Antibody variants against a MIP18 family-like domain

The surface this antibody covered on its target, a MIP18 family-like domain-containing protein, was a patch of beta strands bordered by helices and loops. It mixed aromatic and aliphatic side chains with both acidic and basic ones.

The target sequence was: MNNENFSLEDRIISILKSIYDPEIPVDIYELGLIYDIKISGKKVKITMTLTTPNCPVVESLPLEVKEKVESIQEIKEVNVVLTFDPPWSREFMSEEARLELGFL

The starting antibody Fv, a pair of heavy-chain and light-chain variable domains, was: VH: QVELVQSGAEVKKPGESLKISCKGSGYIFDDSLIGWVRQAPGKGLEWMGEIDPGDGSTEYSPSFQGQVTISADKSISTAYLQWSSLKASDTAMYYCARTTLPSRSVDYWGQGTLVTVSS VL: DIALTQPASVSGSPGQSITISCTGTSSDIDRGNRLSWYQQHPGKAPKLMIYEVKKRPSGVSNRFSGSKSGNTASLTISGLQAEDEADYYCSSKAIVGARVVFGGGTKLTVL

Backbone model:
């Protein structure tokens, strides 16, 4: 890599890869919890899910996502939308994550 | 019954402006995204962009950014695709498409609007 | 950006099964449920055949099935019929930027 600067998209993804599910030792991005990231100027909308609707972090994890992504200087506002349609499943994990967890 | 009805075919000359429409019915218009898809004669499908009628926000494919304008008038449940200056290469069939979150699958398609741009 | 590669054409005889592949240039297919398949007959709007990799909308024959393995999705049509002759497109959405991408399309010929 000859340039140390990362795009806004890359920096958002990097932050998401630093946030972990409390029950599964995989970051939320590789786990497939992030359904959509929409960047409109300085505003970001993140649509995400949880491994189950009864997850005890239903309030705290989306807030952590919002706060950490909003730490990016170029971003003025992050809106995090939680959805369970479709419900999360193990197929949403990256192949690398599934291999690491022994699902392959 | 969900239905997307598009405006009729257009024959235009290069440099002219054009605005085509897509009227949705049978659902709450503000609850779904409306996308636009181009298909040049004999070619495949190309996603052009989309609008969220609820807040008016748009997203464009890089290939179409600055080339077209997507808008909506939610008071009449209608989305629009607009060119300020048509080119011959804009000759194509244009579909509006209702998309679902988060997959962006298109569950309903308009009938298409054929735009022909020739000298 | 995501690019989706499909074979230009496939063919089969009535009653056979055929498979159309769709391979992504990014891991977004692998991590997601955002892969769809569309059928388009000449002069008609596309029709959704498969969404979320393997789900069928109401009214779509169970002869159509979808699957994925790694970064490749597949549409399988069993019991091939003359009416299945059409163009088939896969589609996926990038996680960032709300962008939808279509594959180049596959022409299915029923011989």
């Amino acid at each position: 890599m000859n340039n140390e600067n990362f795009s806004l998209e890359d920096r958002i993804i990097s932050i998401l890869k630093s946030i972990y599910d409390p029950e599964i030792p995989v970051d939320i991005y590789e786990l497939g919890l992030i359904y959509d990231i929409k960047i409109s100027g300085k505003k970001v909308k993140i649509t995400m899910t949880l491994t189950t609707p009864n997850c005890p972090v239903v309030e705290s994890l989306p807030l952590e996502v919002k706060e950490k992504v909003e730490s990016i200087q170029e971003i003025k506002e992050v809106n995090v939308v939680l959805t369970f349609d479709p419900p999360w499943s193990r197929e949403f994990m990256s192949e690398e994550a599934r291999l690491e967890l022994g699902f392959l | 019954q969900v239905e997307l009805v598009q405006s009729g075919a257009e024959v235009k000359k290069p440099g002219e402006s054009l605005k085509i429409s897509c009227k949705g019915s049978g659902y709450i218009f503000d609850d779904s995204l409306i996308g636009w898809v181009r298909q040049a004669p004999g070619k495949g499908l190309e996603w052009m962009g989309e609008i969220d009628p609820g807040d008016g926000s748009t997203e464009y494919s890089p290939s179409f950014q600055g080339q077209v304008t997507i808008s909506a008038d939610k008071s009449i449940s209608t989305a629009y695709l607009q060119w300020s200056s048509l080119k011959a290469s804009d000759t194509a069939m244009y579909y509006c498409a209702r998309t679902t979150l988060p997959s962006r699958s298109v569950d309903y398609w308009g009938q298409g609007t054929l735009v022909t741009v020739s000298s | 950006d995501i690019a989706l590669t499909q074979p230009a054409s496939v063919s089969g005889s009535p009653g056979q099964s055929i498979t159309i592949s769709c391979t992504g240039t990014s891991s977004d297919i692998d991590r997601g449920n955002r892969l769809s398949w569309y059928q388009q007959h000449p002069g008609k709007a596309p029709k959704l055949m498969i969404y979320e990799v393997k789900k069928r909308p109401s009214g779509v024959s169970n002869r159509f099935s979808g699957s994925k393995s790694g970064n490749t999705a597949s549409l399988t049509i069993s019991g091939l019929q003359a009416e299945d002759e059409a163009d088939y497109y896969c589609s996926s959405k990038a996680i960032v930027g709300a962008r939808v991408v279509f594959g180049g399309g596959t022409k299915l010929t029923v011989l």

Residues are numbered sequentially along each chain, not by an antibody scheme. All structures and outcomes here were computed, and none was checked by experiment. Each candidate was one mutation away from the parent, the best design at that point. The starting design could not be placed on the target with confidence.

The first candidate changed I to Y at light-chain position 95, in CDR-L3, and its complex was predicted to be less stable than the parent's. Tyrosine put a large aromatic ring in place of a branched aliphatic group, but neither design had a dependable pose to explain the loss.

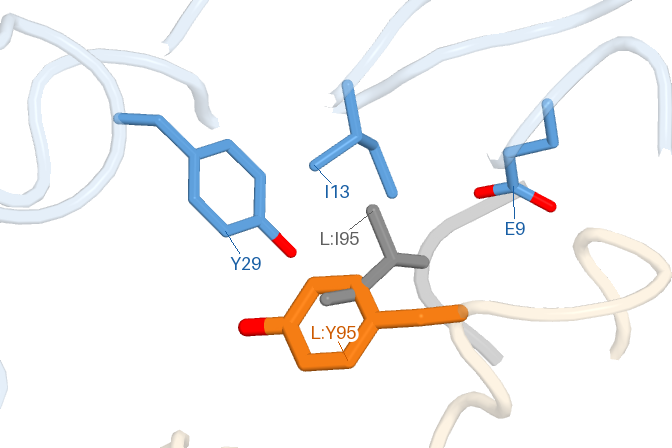
Light-chain I to Y at position 95 near target E9, I13 and Y29, with the old binder laid onto the new pose, the old side chain in gray, the new one in orange and target residues in blue. In every panel, a dashed line is a polar contact in that particular model; only those that persist from model to model count as bonds in the text.

A to H at light-chain position 98, in the same loop, was a predicted setback. Histidine is bulkier and more polar than alanine, though with both placements uncertain, no particular contact could be blamed.

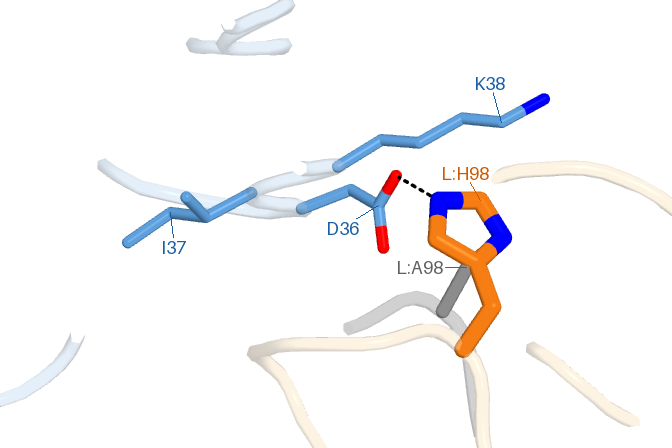
Light-chain A to H at position 98, with target D36, I37 and K38.

For the binder carrying V to I at light-chain position 96, also in CDR-L3, modelled association was disfavored relative to the parent. The side chain grew by one carbon, and again there was no reliable pose to interpret.

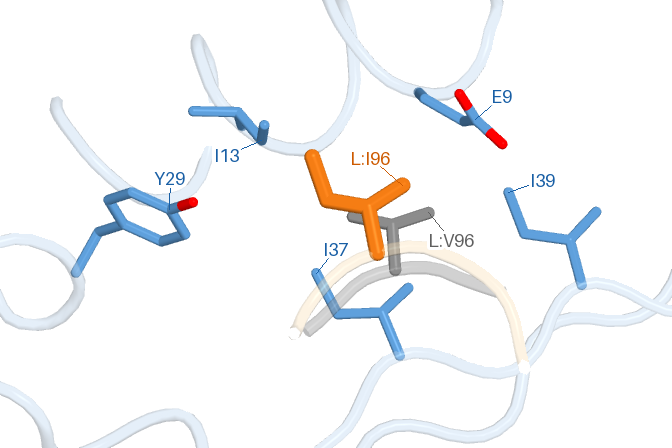
Light-chain V to I at position 96, with target E9, I13, Y29, I37 and I39.

With N to I at light-chain position 33, in CDR-L1, predicted affinity held steady. Trading an amide for a hydrophobic group left the pose unresolved, and the starting design remained the parent.

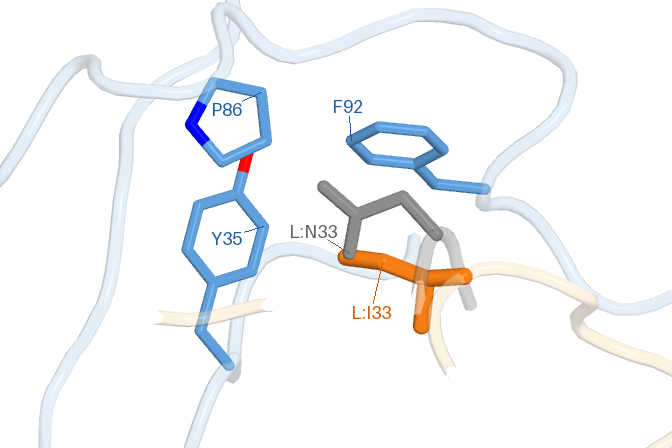
Light-chain N to I at position 33, with target Y35, P86 and F92.

Next came K to S at light-chain position 54, in CDR-L2, whose computed binding was on par with the parent's. Removing this positive charge did not settle the antibody's placement, and the mutation was dropped.

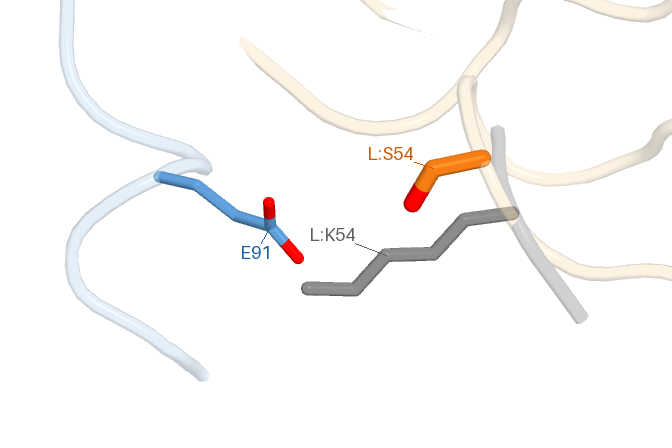
Light-chain K to S at position 54, with target E91.

When the binder acquired K to N at light-chain position 93, in CDR-L3, the complex was predicted to be far more stable. A confident pose appeared, yet the asparagine had no consistent contact with the target. The benefit may have been indirect: a long, charged lysine could have disturbed the loop or its neighbors where a short, neutral amide did not. This candidate became the parent.

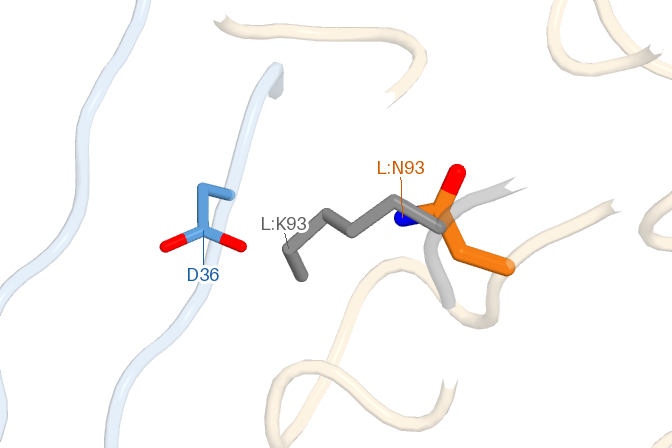
Light-chain K to N at position 93, with target D36.

G to S at light-chain position 32, in CDR-L1, was a computed setback. The glycine had grazed target E91, F92 and M93, whereas serine kept no lasting contact. Elsewhere, heavy-chain S57 lost its hydrogen bond to target K38, light-chain R31 came away from target Y29, and heavy-chain E50 ended up near the similarly negative target D36. A positive pair, light-chain K68 and target R98, did separate. Glycine may have allowed a loop shape that serine could not easily adopt, and it stayed.

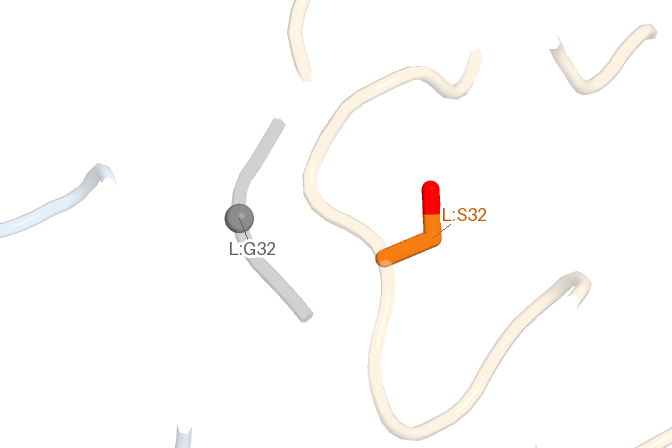
Light-chain G to S at position 32, with the old binder laid onto the new pose and no target residue near enough to draw.

For the candidate carrying V to E at light-chain position 96, predicted association was strongly disfavored relative to the parent. Valine had nestled against target E9, I37 and I39, and with glutamate the antibody could no longer be placed reliably. A negative charge probably suited neither the two hydrophobic isoleucines nor the acidic E9.

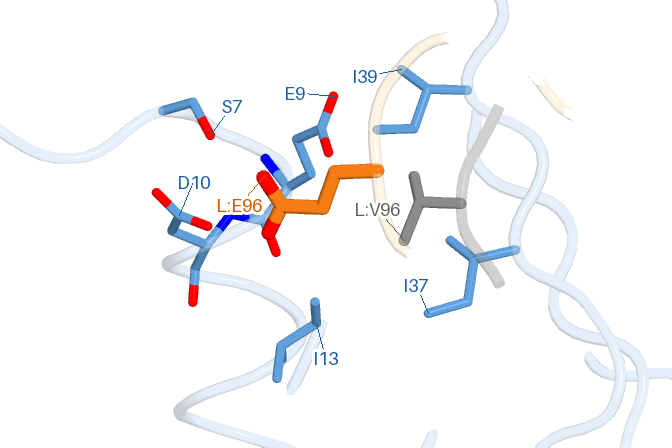
Light-chain V to E at position 96, with the variant laid onto the earlier design's pose beside target S7, E9, D10, I13, I37 and I39.

With R to K at light-chain position 31, in CDR-L1, modelled affinity stayed about level. Arginine had rested against target Y29 and S94 and formed a salt bridge with target E30. Lysine gave these up and sat near the positive target K17, while light-chain K68 moved away from target R98. The lack of a penalty suggested that the arginine's contacts were dispensable, but the parent was unchanged.

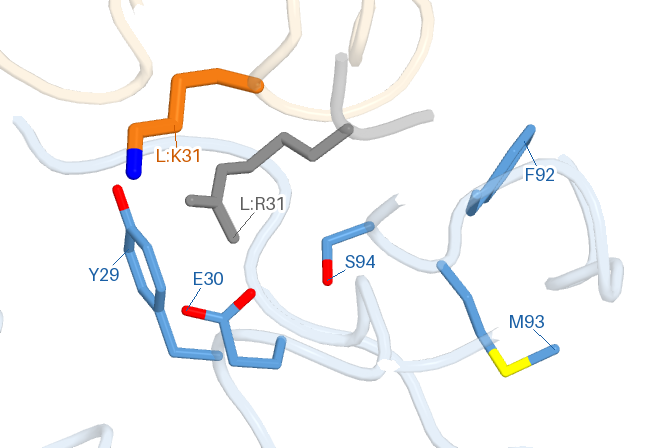
Light-chain R to K at position 31, with target Y29, E30, F92, M93 and S94.

N to I at light-chain position 33 was then tried on the current parent, and its computed binding was stronger. Asparagine had leaned on target F92 alone, while isoleucine met both E91 and F92. A hydrophobic side chain was plausibly a better partner for the phenylalanine ring, an advantage that may have shown only once the pose had settled. The mutation was carried forward.

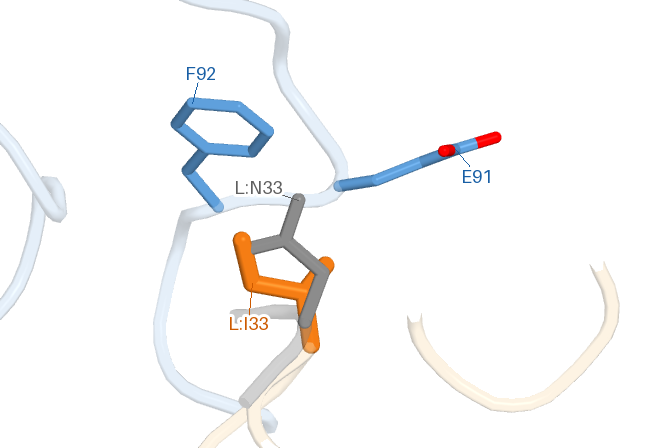
Light-chain N to I at position 33, with target E91 and F92.

Once the binder took on P to Y at heavy-chain position 102, in CDR-H3, the complex was expected to be less stable. Both residues lay against target Y35, P86 and F92, and heavy-chain R104 even moved away from the like-charged target K38, so the contacts did not explain the loss. Proline's compact, rigid ring may have helped shape the loop, and it was retained.

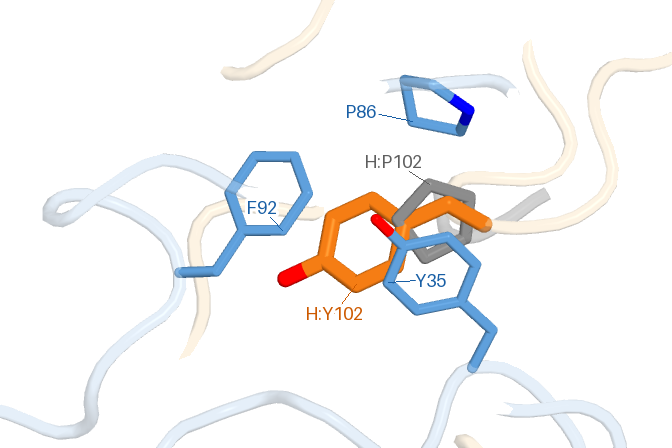
Heavy-chain P to Y at position 102, with target Y35, P86 and F92.

V to I at light-chain position 96, repeated on this parent, was a neutral change in the predictions. Both side chains touched target E9, I13, I37 and I39. The extra carbon found no new partner, and valine stayed.

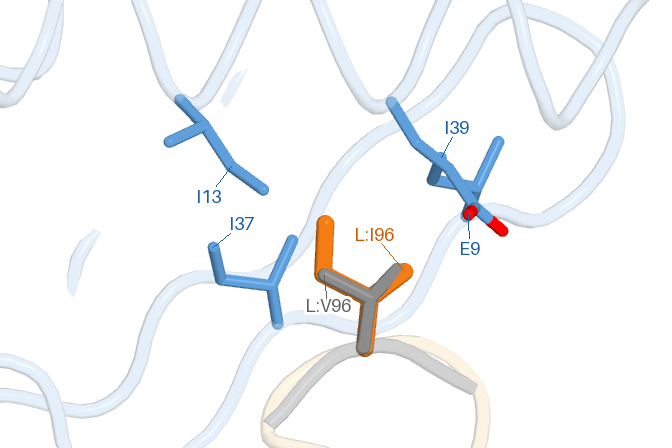
Light-chain V to I at position 96, with target E9, I13, I37 and I39.

For the binder carrying I to V at light-chain position 95, computed association was on par with the parent's. Valine kept the contacts with target Y29, D36 and I37, including the backbone-to-backbone hydrogen bond with I37, while light-chain D30 drew away from the acidic target E95. Either branched side chain seemed adequate, and the parent kept isoleucine.

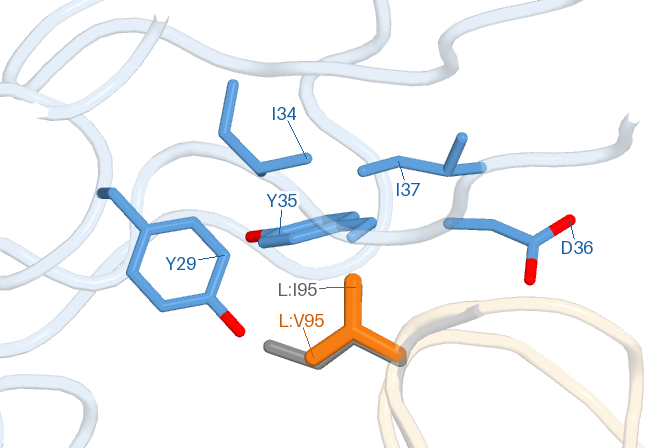
Light-chain I to V at position 95, with target Y29, I34, Y35, D36 and I37.

With V to M at heavy-chain position 106, in CDR-H3, predicted affinity improved greatly. Neither residue made a persistent contact with the target. Elsewhere, heavy-chain S57 settled against target K38, and heavy-chain R104 was no longer close to that positive lysine. The longer, more flexible methionine may have adjusted packing within the antibody and so repositioned its loops. This candidate became the parent.

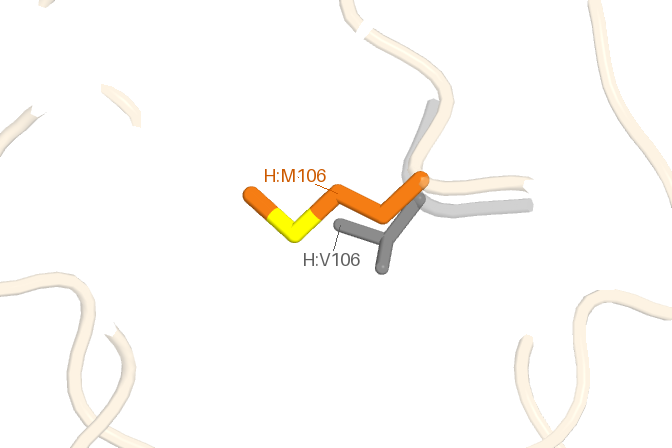
Heavy-chain V to M at position 106, with no target residue near enough to draw.

The candidate with V to K at light-chain position 96 had far weaker modelled binding than the parent. Valine had sat against target E9, I37 and I39, whereas lysine lay along E9, D10 and I13 and formed a salt bridge with D10. Light-chain G97 and R99 gained hydrogen bonds to target E9 and I37, respectively. However, light-chain I95 lost its contact with target D36 and its backbone pairing with I37, light-chain R34 lost its hydrogen bond to the target Y35 backbone, and heavy-chain R104 again approached target K38. The new polar contacts apparently could not make up for a disturbed fit along the strand, and the mutation was dropped.

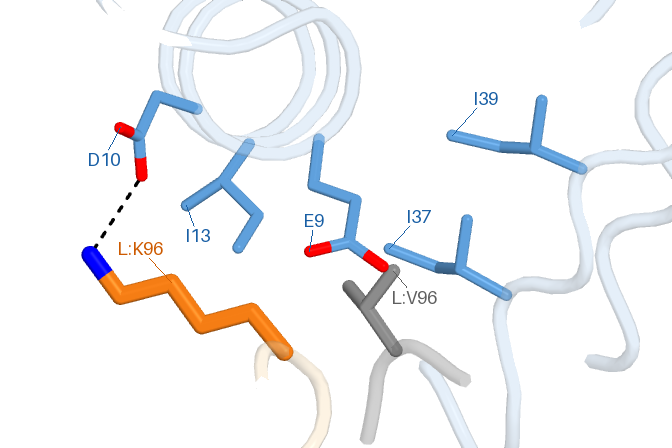
Light-chain V to K at position 96, with target E9, D10, I13, I37 and I39.

The best design overall carried K to N at light-chain position 93, N to I at light-chain position 33 and V to M at heavy-chain position 106. It ranked far above the start and had a confidently predicted interface.

Its sequence was: VH: QVELVQSGAEVKKPGESLKISCKGSGYIFDDSLIGWVRQAPGKGLEWMGEIDPGDGSTEYSPSFQGQVTISADKSISTAYLQWSSLKASDTAMYYCARTTLPSRSMDYWGQGTLVTVSS VL: DIALTQPASVSGSPGQSITISCTGTSSDIDRGIRLSWYQQHPGKAPKLMIYEVKKRPSGVSNRFSGSKSGNTASLTISGLQAEDEADYYCSSNAIVGARVVFGGGTKLTVL

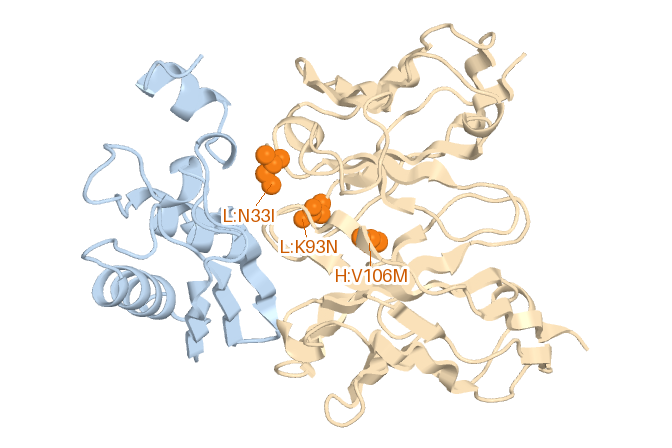
The whole final complex, with the target in pale blue, the binder in pale orange and the side chains that differ from the start as orange spheres.

Against this target, the predictions favored a CDR-L3 lying along the strand, with the backbones of light-chain I95 and G97 hydrogen-bonded to that of target I37. Light-chain position 95 suited isoleucine or valine, and position 96 suited valine, with isoleucine at best its equal. Around target F92, they favored a hydrophobic isoleucine at light-chain position 33 and proline at heavy-chain position 102. Nearby, heavy-chain L101 covered target D36 and T47, and light-chain R34 hydrogen-bonded to the backbone of target I34 and Y35.

Complementary charges completed the modelled interface, though most were never varied. Heavy-chain D52 and D55 paired with target K45, heavy-chain R104 with target D36, light-chain K54 with target E91, and light-chain R99 with target E9. The largest predicted gains came from asparagine at light-chain position 93 and methionine at heavy-chain position 106, which probably supported the loops from behind. The predictions argued against either charge at light-chain position 96, tyrosine at light-chain position 95 or heavy-chain position 102, histidine at light-chain position 98, and serine in place of light-chain G32.